Student: The target is a helix-turn-helix domain-containing protein from Streptomyces, possibly just one domain of it: METADKATSASIERMLARLAHRLLELRTERGWTLEELERRTGVSHSTLWRFERGVTIPTTIFLAKVCNAYEYTVSDLFAEVENEETPASSGPVPSSTR

The starting binder is an antibody Fv, numbered sequentially along each chain: VH: QVQLQQSGPGLVKPSGTLSLTCAVSGASVTSIGLWSWVRQSPGRGLEWIGGIYPGESPSYSPSLKSRVTMSVDQPKNQFSLHLTSVTAADTAVYYCARNLFFNSYWGQGTLVTVSS VL: DIQLTQSPSSLSVSVGDRVTITCRASQAIDDDLAWYQQKPGKAPKLLLYAADKLQSGVPSRFSGSGSGTDFTLTISSLQPEDFATYYCQHLGERRFFGGGTKVEIK

Predicted structure:
């Protein structure tokens, strides 16, 4: 249905935005430049910048390379992103990043 | 759910300054994405004026760079366009917009006429 | 900077016609291209992103193709609501538009 497609599109946009923001945080927390991340991943700094700023949608290969540099699995990254999308009750929510 | 609402005067005198504001609801103006201004002269095509990625310096069209300034007002959740030294060639409908991944959000448009 | 050249500048067509609009980039831009539809008095509406990917809610009669420098927007069977002006846009640092293609009733 058209309404379901619109809701799905909005949900995907929010997930991608949280993903991009989280990847930006991981880089800045380490004090790495985009050029440093390029060196560690083999992904051009322009490609890295474009995703961090919501320009392009990442491929699975992109995520695997970047997560490896951050010592994350792709599943750990998505677990963190999905926890924010489904806010916990008053207590902590178990996360695969543990 | 993101909505962009434009405001600003629709008439500007030659050599004056065109000033428009875009109020954002449903998202923070500091959230990721491109916050931009686009214009369209009567009977002509769309012209990209410039854009801001939060945390970056603005990027402007080379043809307008010397006369254009864009800024973000985080407390008011707004972003603005200023175009100086206007002439009749700057008469256009002005749009603010947000681009984020596969989505595009647009303001309602403001006709600005430059006339003595 | 990338220049985008659209052709034709206008088309006179009938309901049911197949419509093809082209956009040529001055340099290779991979698939960093979007297509917009604009009706008089309205803001542009995004139809396709990444050259060939349909935006949510866009009818499947719209399709895109191309990569590099040559891109095409196709409407397989034009409907009355499709009379509009169509623009391509580069999804680069500076987001320049093509000159537009006006699709008019014959």
């Amino acid at each position: 249905m058209e309404t379901a497609d619109k809701a799905t599109s909005a949900s995907i946009e929010r997930m991608l935005a949280r993903l991009a923001h989280r990847l930006l945080e991981l880089r800045t927390e380490r004090g790495w430049t985009l050029e440093e991340l390029e060196r560690r991943t083999g992904v051009s700094h322009s490609t890295l910048w474009r995703f961090e700023r919501g320009v392009t949608i990442p491929t699975t290969i992109f995520l695997a390379k970047v997560c490896n540099a951050y010592e994350y699995t792709v599943s750990d990254l998505f677990a963190e992103v999905e926890n924010e999308e489904t806010p916990a009750s008053s207590g902590p929510v178990p996360s695969s990043t543990r | 759910q993101v909505q962009l609402q434009q405001s600003g005067p629709g008439l500007v005198k030659p050599s004056g300054t065109l000033s428009l504001t875009c109020a954002v609801s449903g998202a923070s103006v500091t959230s990721i994405g491109l916050w931009s201004w686009v214009r369209q002269s009567p009977g002509r095509g769309l012209e990209w004026i410039g854009g801001i990625y939060p945390g970056e310096s603005p990027s402007y069209s080379p043809s307008l760079k010397s006369r254009v300034t864009m800024s973000v007002d985080q407390p008011k959740n707004q972003f603005s366009l200023h175009l100086t030294s206007v002439t009749a060639a700057d008469t256009a409908v002005y749009y603010c917009a947000r681009n984020l991944f596969f989505n595009s959000y647009w303001g309602q448009g403001t006709l600005v006429t430059v006339s003595s | 900077d990338i220049q985008l050249t659209q052709s034709p500048s206008s088309l006179s067509v009938s309901v049911g016609d197949r419509v093809t609009i082209t956009c040529r980039a001055s340099q290779a831009i991979d698939d960093d291209l979007a297509w917009y539809q604009q009706k008089p008095g309205k803001a542009p509406k995004l139809l396709l992103y990444a050259a060939d990917k349909l935006q949510s809610g866009v009818p499947s009669r719209f399709s895109g193709s191309g990569s590099g420098t040559d891109f095409t927007l196709t409407i397989s069977s034009l409907q009355p609501e499709d009379f509009a002006t169509y623009y391509c846009q580069h999804l680069g640092e500076r987001r320049f538009f093509g000159g537009g293609t006006k699709v008019e009733i014959k």

Where do they meet?

Tutor: On a helical stretch of the target around Glu13 and Ala17, a second spanning Trp49 to Arg53, and the loop from Gly54 to Ile57. All structures and binding outcomes here are predictions, with no affinity measurements behind them.

Student: Weaker or stronger: the design with heavy-chain Tyr105Glu?

Tutor: Much weaker, the predictions say. Tyr105 packs against target Glu13 and hydrogen-bonds to it. Glutamate gives that up and sets two negative charges close together, which probably outweighs the contacts gained elsewhere. The starting design remains the current lead.

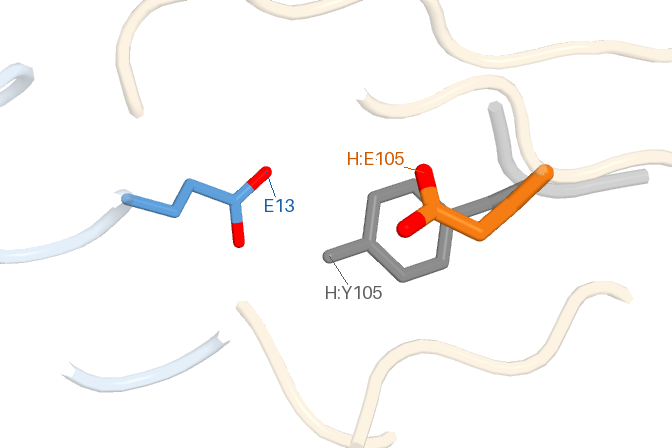
Heavy-chain Tyr105Glu beside target Glu13, with the old side chain gray, the new one orange and target residues blue. Only one of the repeated predictions is pictured each time, with dashes for its possible hydrogen bonds; only those that persist from model to model count as bonds in the text.

Student: With heavy-chain Ile32Tyr, would the complex be more or less stable?

Tutor: More stable in the model, so this becomes the current lead. In CDR-H1, isoleucine touches target Ala17. Tyrosine reaches target Ala20, His21 and Leu24, and hydrogen-bonds to Arg53 and the Glu52 backbone, so both ring and hydroxyl seem useful. The pose also shifts: heavy-chain Tyr53 and Glu56 leave target Trp49, and that tyrosine gains a hydrogen bond to the target's Arg53 backbone.

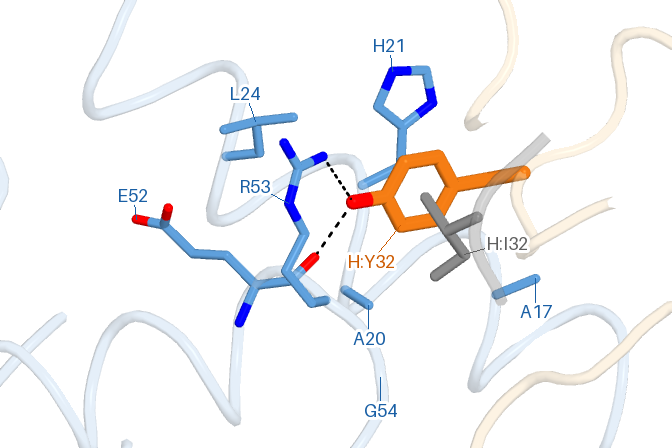
Heavy-chain Ile32Tyr with target Ala20, His21, Leu24, Glu52 and Arg53.

Student: What does light-chain Asp32Ile do to the strength of the complex?

Tutor: It is predicted to strengthen it, and is carried forward. This CDR-L1 aspartate forms a salt bridge with target Arg50. Isoleucine loses the bridge but still packs against Arg50 and adds target Val55. Nonpolar contact may be worth more here than a charge pair competing with water.

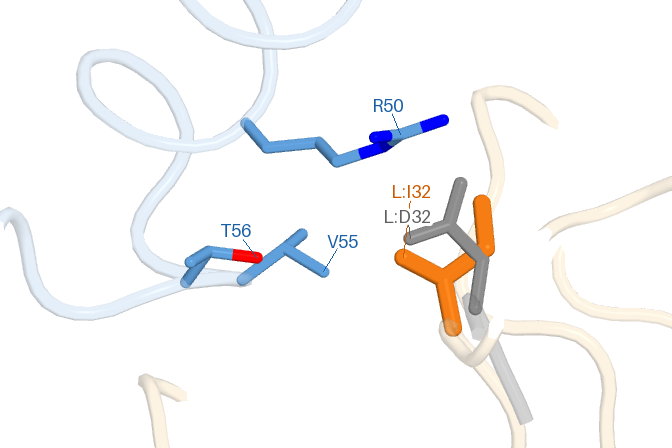
Light-chain Asp32Ile with target Arg50, Val55 and Thr56.

Student: Is a design with heavy-chain Tyr53Phe and Leu100Gln weaker or stronger?

Tutor: Weaker by prediction, so neither is kept. Phenylalanine still rests against target Arg53 but lacks the hydroxyl to bond with its backbone. In CDR-H3, glutamine keeps leucine's contact with target Gly54 but loses Ala17. Either substitution could be responsible.

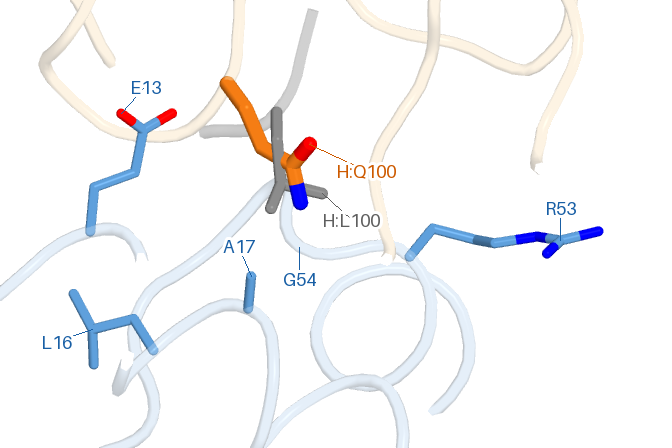
Heavy-chain Leu100Gln with target Ala17, Arg53 and Gly54.

Student: Would heavy-chain Asn103Leu make the complex more or less stable?

Tutor: About equally stable, as computed, and the current lead stays. Leucine keeps asparagine's packing against target Glu13 and adds Leu16, but the hydrogen bonds to Glu13 from here and from heavy-chain Tyr105 disappear. The gains and losses may cancel.

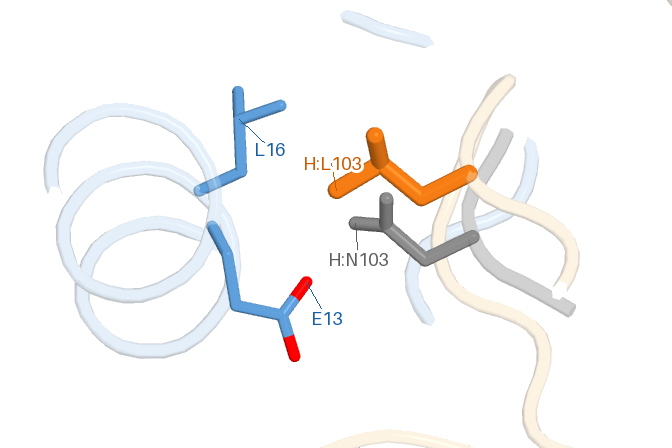
Heavy-chain Asn103Leu with target Glu13 and Leu16.

Student: What does heavy-chain Leu100Ile do to binding?

Tutor: Nothing notable is predicted, so leucine stays. Both touch target Ala17, while isoleucine trades Gly54 for Glu13. The position seems to accept either nonpolar shape.

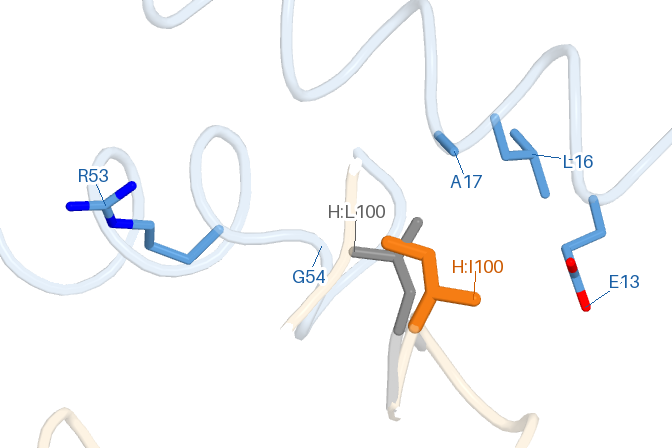
Heavy-chain Leu100Ile with target Glu13, Ala17 and Gly54.

Student: Weaker or stronger with heavy-chain Glu56Tyr?

Tutor: Far weaker in the model, and it is dropped. This CDR-H2 glutamate forms a salt bridge with target Arg53. Tyrosine instead packs against target His21 and Leu24 and hydrogen-bonds to His21, which apparently cannot replace the charge pair.

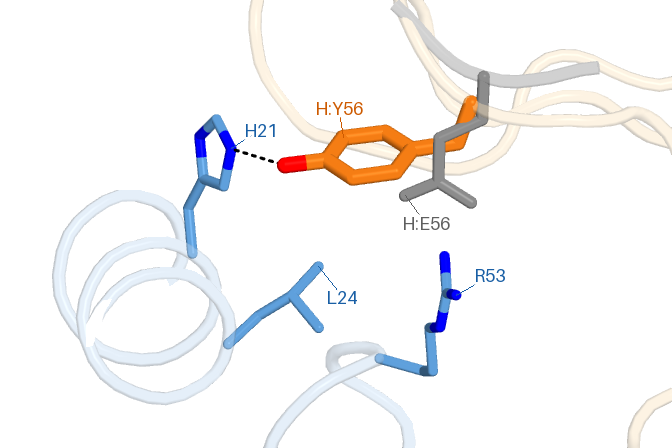
Heavy-chain Glu56Tyr with target His21, Leu24 and Arg53.

Student: If heavy-chain Arg98Lys and light-chain Tyr49Ser went in together, would the complex be more or less stable?

Tutor: More stable, by prediction, and both join the current lead. Arg98 has a salt bridge with target Glu13, which lysine only grazes. At light-chain 49, in the framework, neither residue has a lasting target contact. The contacts don't explain the gain, and neither substitution can be credited alone.

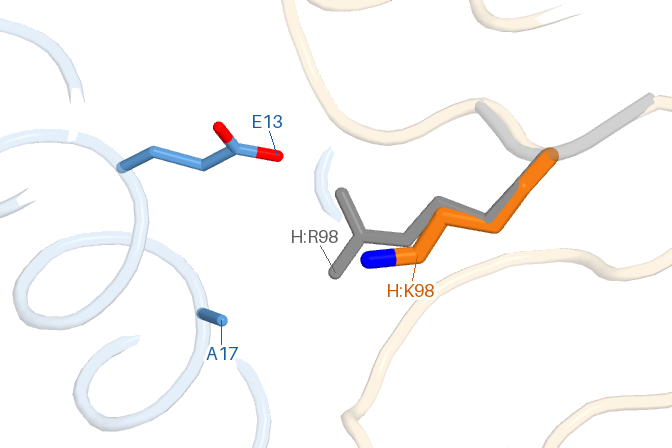
Heavy-chain Arg98Lys with target Glu13 and Ala17.

Student: What does heavy-chain Tyr32Leu do to the complex?

Tutor: It is expected to weaken it, so tyrosine stays. Leucine touches target Ala17, Arg53 and Gly54, but loses Ala20, His21, Leu24 and both hydrogen bonds. Like the original isoleucine, it probably lacks the reach and polar tip this spot suits.

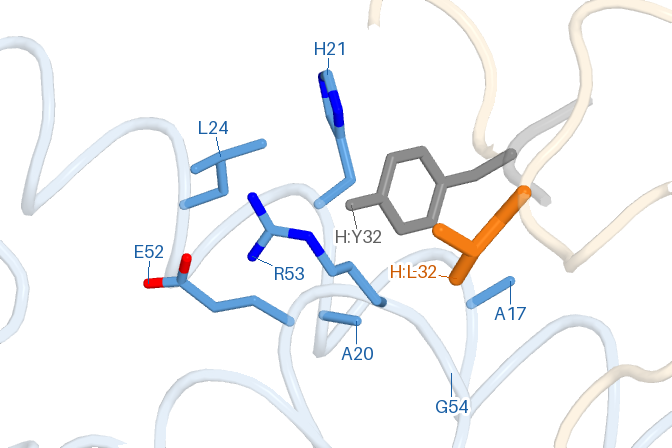
Heavy-chain Tyr32Leu with target Ala17, Ala20, His21, Leu24 and Arg53.

Student: Weaker or stronger: heavy-chain Tyr53Phe with Phe101Leu?

Tutor: Predicted to be much weaker, and neither is kept. In the current lead, Phe101 lies against target Leu16, Ala20 and the loop from Gly54 to Ile57, with a backbone hydrogen bond to Gly54. Leucine may underfill that space, but the Tyr53 hydroxyl goes too. No reliable pose emerges to separate the effects.

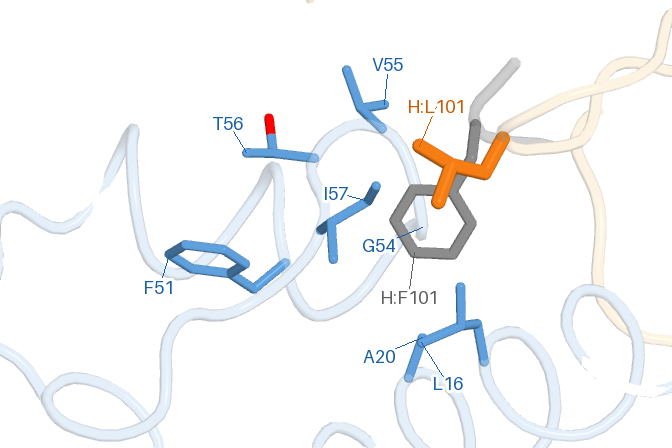
Heavy-chain Phe101Leu with target Leu16, Ala20 and Gly54 to Ile57.

Student: Would heavy-chain Asn99Gly with light-chain Gly92Leu leave the complex more or less stable?

Tutor: Far less stable, as modelled, so the current lead holds. Neither residue at heavy-chain 99 steadily touches the target. Light-chain Gly92 brushes target Trp49, whereas leucine packs against Arg50. That doesn't explain the drop, though adding or removing glycine could alter either CDR3 loop's shape.

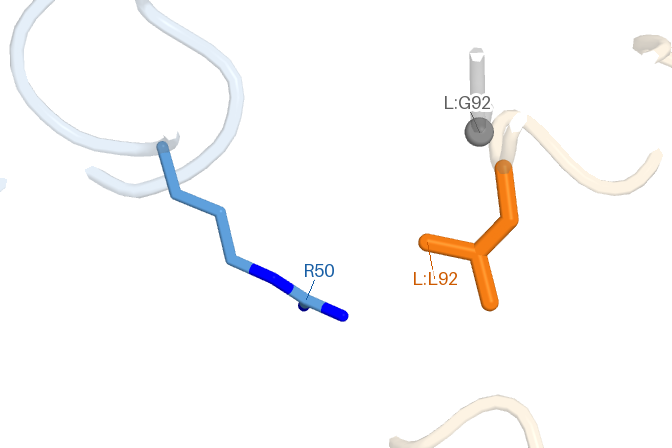
Light-chain Gly92Leu near target Arg50, with the old binder laid onto the new pose.

Student: What does heavy-chain Tyr105Gly do to binding strength?

Tutor: Weakens it in the prediction, so it is set aside. Glycine loses the packing and hydrogen bond with target Glu13, although heavy-chain Asn103 picks up a bond there. Glutamate's larger penalty earlier is consistent with repulsion adding to the loss of tyrosine.

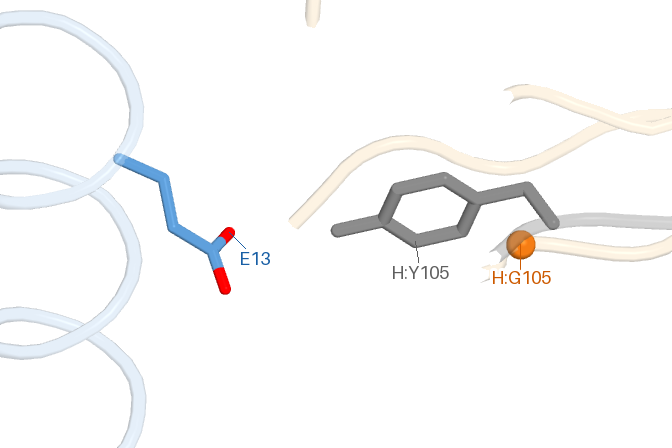
Heavy-chain Tyr105Gly beside target Glu13.

Student: Is the design with light-chain Arg95Pro weaker or stronger?

Tutor: Computed to be weaker, so arginine stays. It only skims target Arg53 and Val55, and proline makes no lasting contact. Heavy-chain Phe101 also loses target Ala20. The cost may be indirect, perhaps from proline constraining CDR-L3.

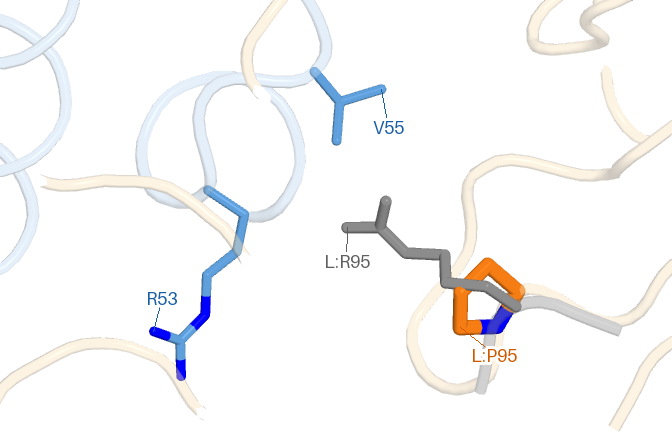
Light-chain Arg95Pro with target Arg53 and Val55.

Student: More or less stable with heavy-chain Tyr53Gln and light-chain Ile32Leu?

Tutor: Much less stable, the model suggests, and both are dropped. The substitutions replace the ring against target Arg53 and reshape the side chain against Arg50 and Val55. The pose is too uncertain to show new contacts or apportion blame.

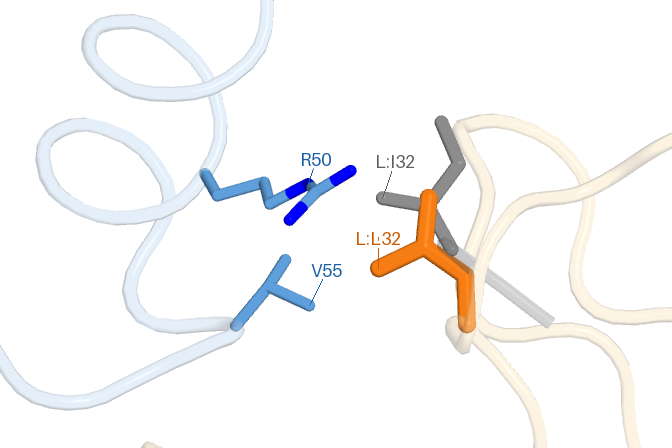
Light-chain Ile32Leu with target Arg50 and Val55.

Student: What does heavy-chain Tyr53Asp do by itself?

Tutor: It greatly weakens predicted binding and is not kept. Aspartate might seem a natural partner for target Arg53, but no dependable pose results. Tyrosine packs against that arginine and bonds to its backbone, and a short acid probably cannot do both.

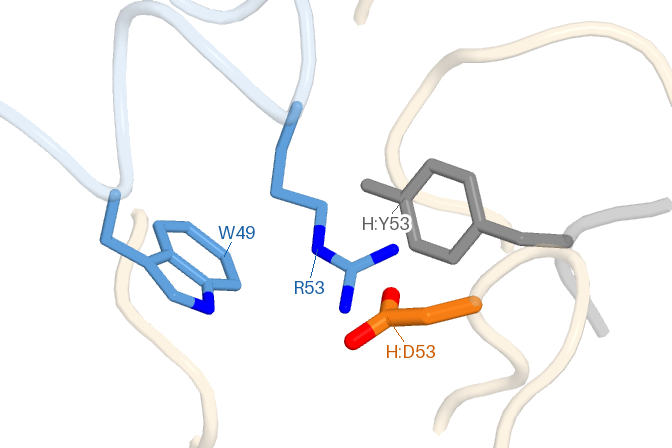
Heavy-chain Tyr53Asp with target Trp49 and Arg53.

Student: Weaker or stronger with heavy-chain Glu56Gln?

Tutor: Weaker, by prediction, so glutamate stays. Glutamine is similar in size but neutral, and it touches target Leu24 instead of forming the salt bridge with Arg53. Together with the tyrosine result, this suggests the charge matters.

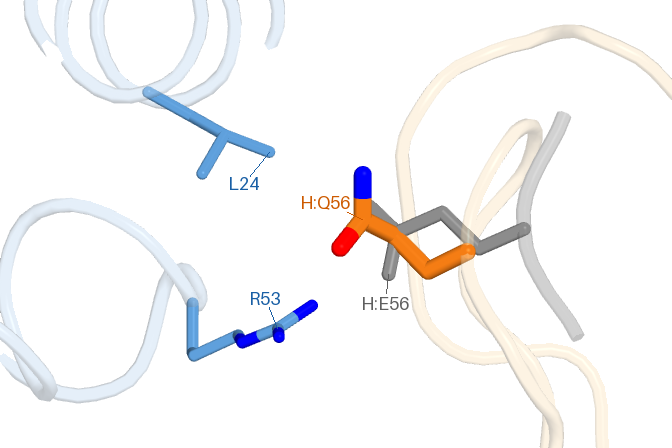
Heavy-chain Glu56Gln with target Leu24 and Arg53.

Student: Which design is best overall?

Tutor: The one carrying heavy-chain Ile32Tyr and Arg98Lys with light-chain Asp32Ile and Tyr49Ser. It is predicted to bind far better than the start, with a confidently modelled interface: VH: QVQLQQSGPGLVKPSGTLSLTCAVSGASVTSYGLWSWVRQSPGRGLEWIGGIYPGESPSYSPSLKSRVTMSVDQPKNQFSLHLTSVTAADTAVYYCAKNLFFNSYWGQGTLVTVSS VL: DIQLTQSPSSLSVSVGDRVTITCRASQAIDDILAWYQQKPGKAPKLLLSAADKLQSGVPSRFSGSGSGTDFTLTISSLQPEDFATYYCQHLGERRFFGGGTKVEIK

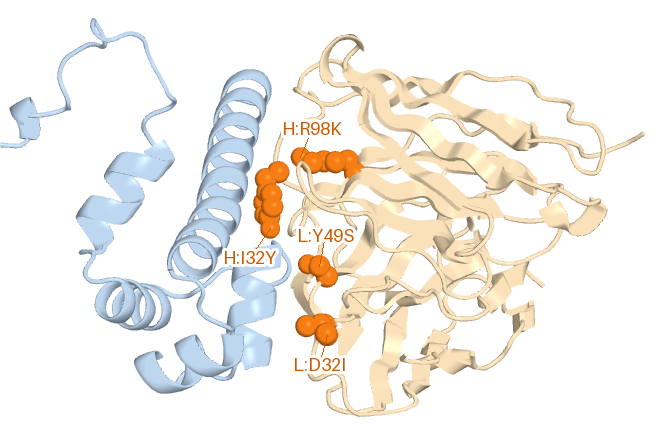
The final complex, with the target pale blue, the binder pale orange and side chains that differ from the start as orange spheres.

Student: What does this target want from a binder?

Tutor: The predictions favor three heavy-chain partners around target Arg53: Tyr32, which also reaches the target's Ala20 to Leu24 surface, Tyr53 for packing and a backbone hydrogen bond, and an acidic residue at 56. Heavy-chain Tyr105 suits target Glu13.

Nonpolar side chains fill out the interface. Heavy-chain 100 takes leucine or isoleucine, and heavy-chain Phe101 and Phe102 lie against target Leu16 and Ile57, though neither is varied alone. Light-chain 32 favors isoleucine over aspartate beside target Val55, while light-chain Asp30 pairs with target Arg50 in the final design.

The predictions argue against an acid at heavy-chain 105, neutralizing heavy-chain 56, shrinking those three tyrosines, and proline at light-chain 95. The paired glycine substitutions in the CDR3 loops also call for caution, since residues that hardly touch the target can still matter.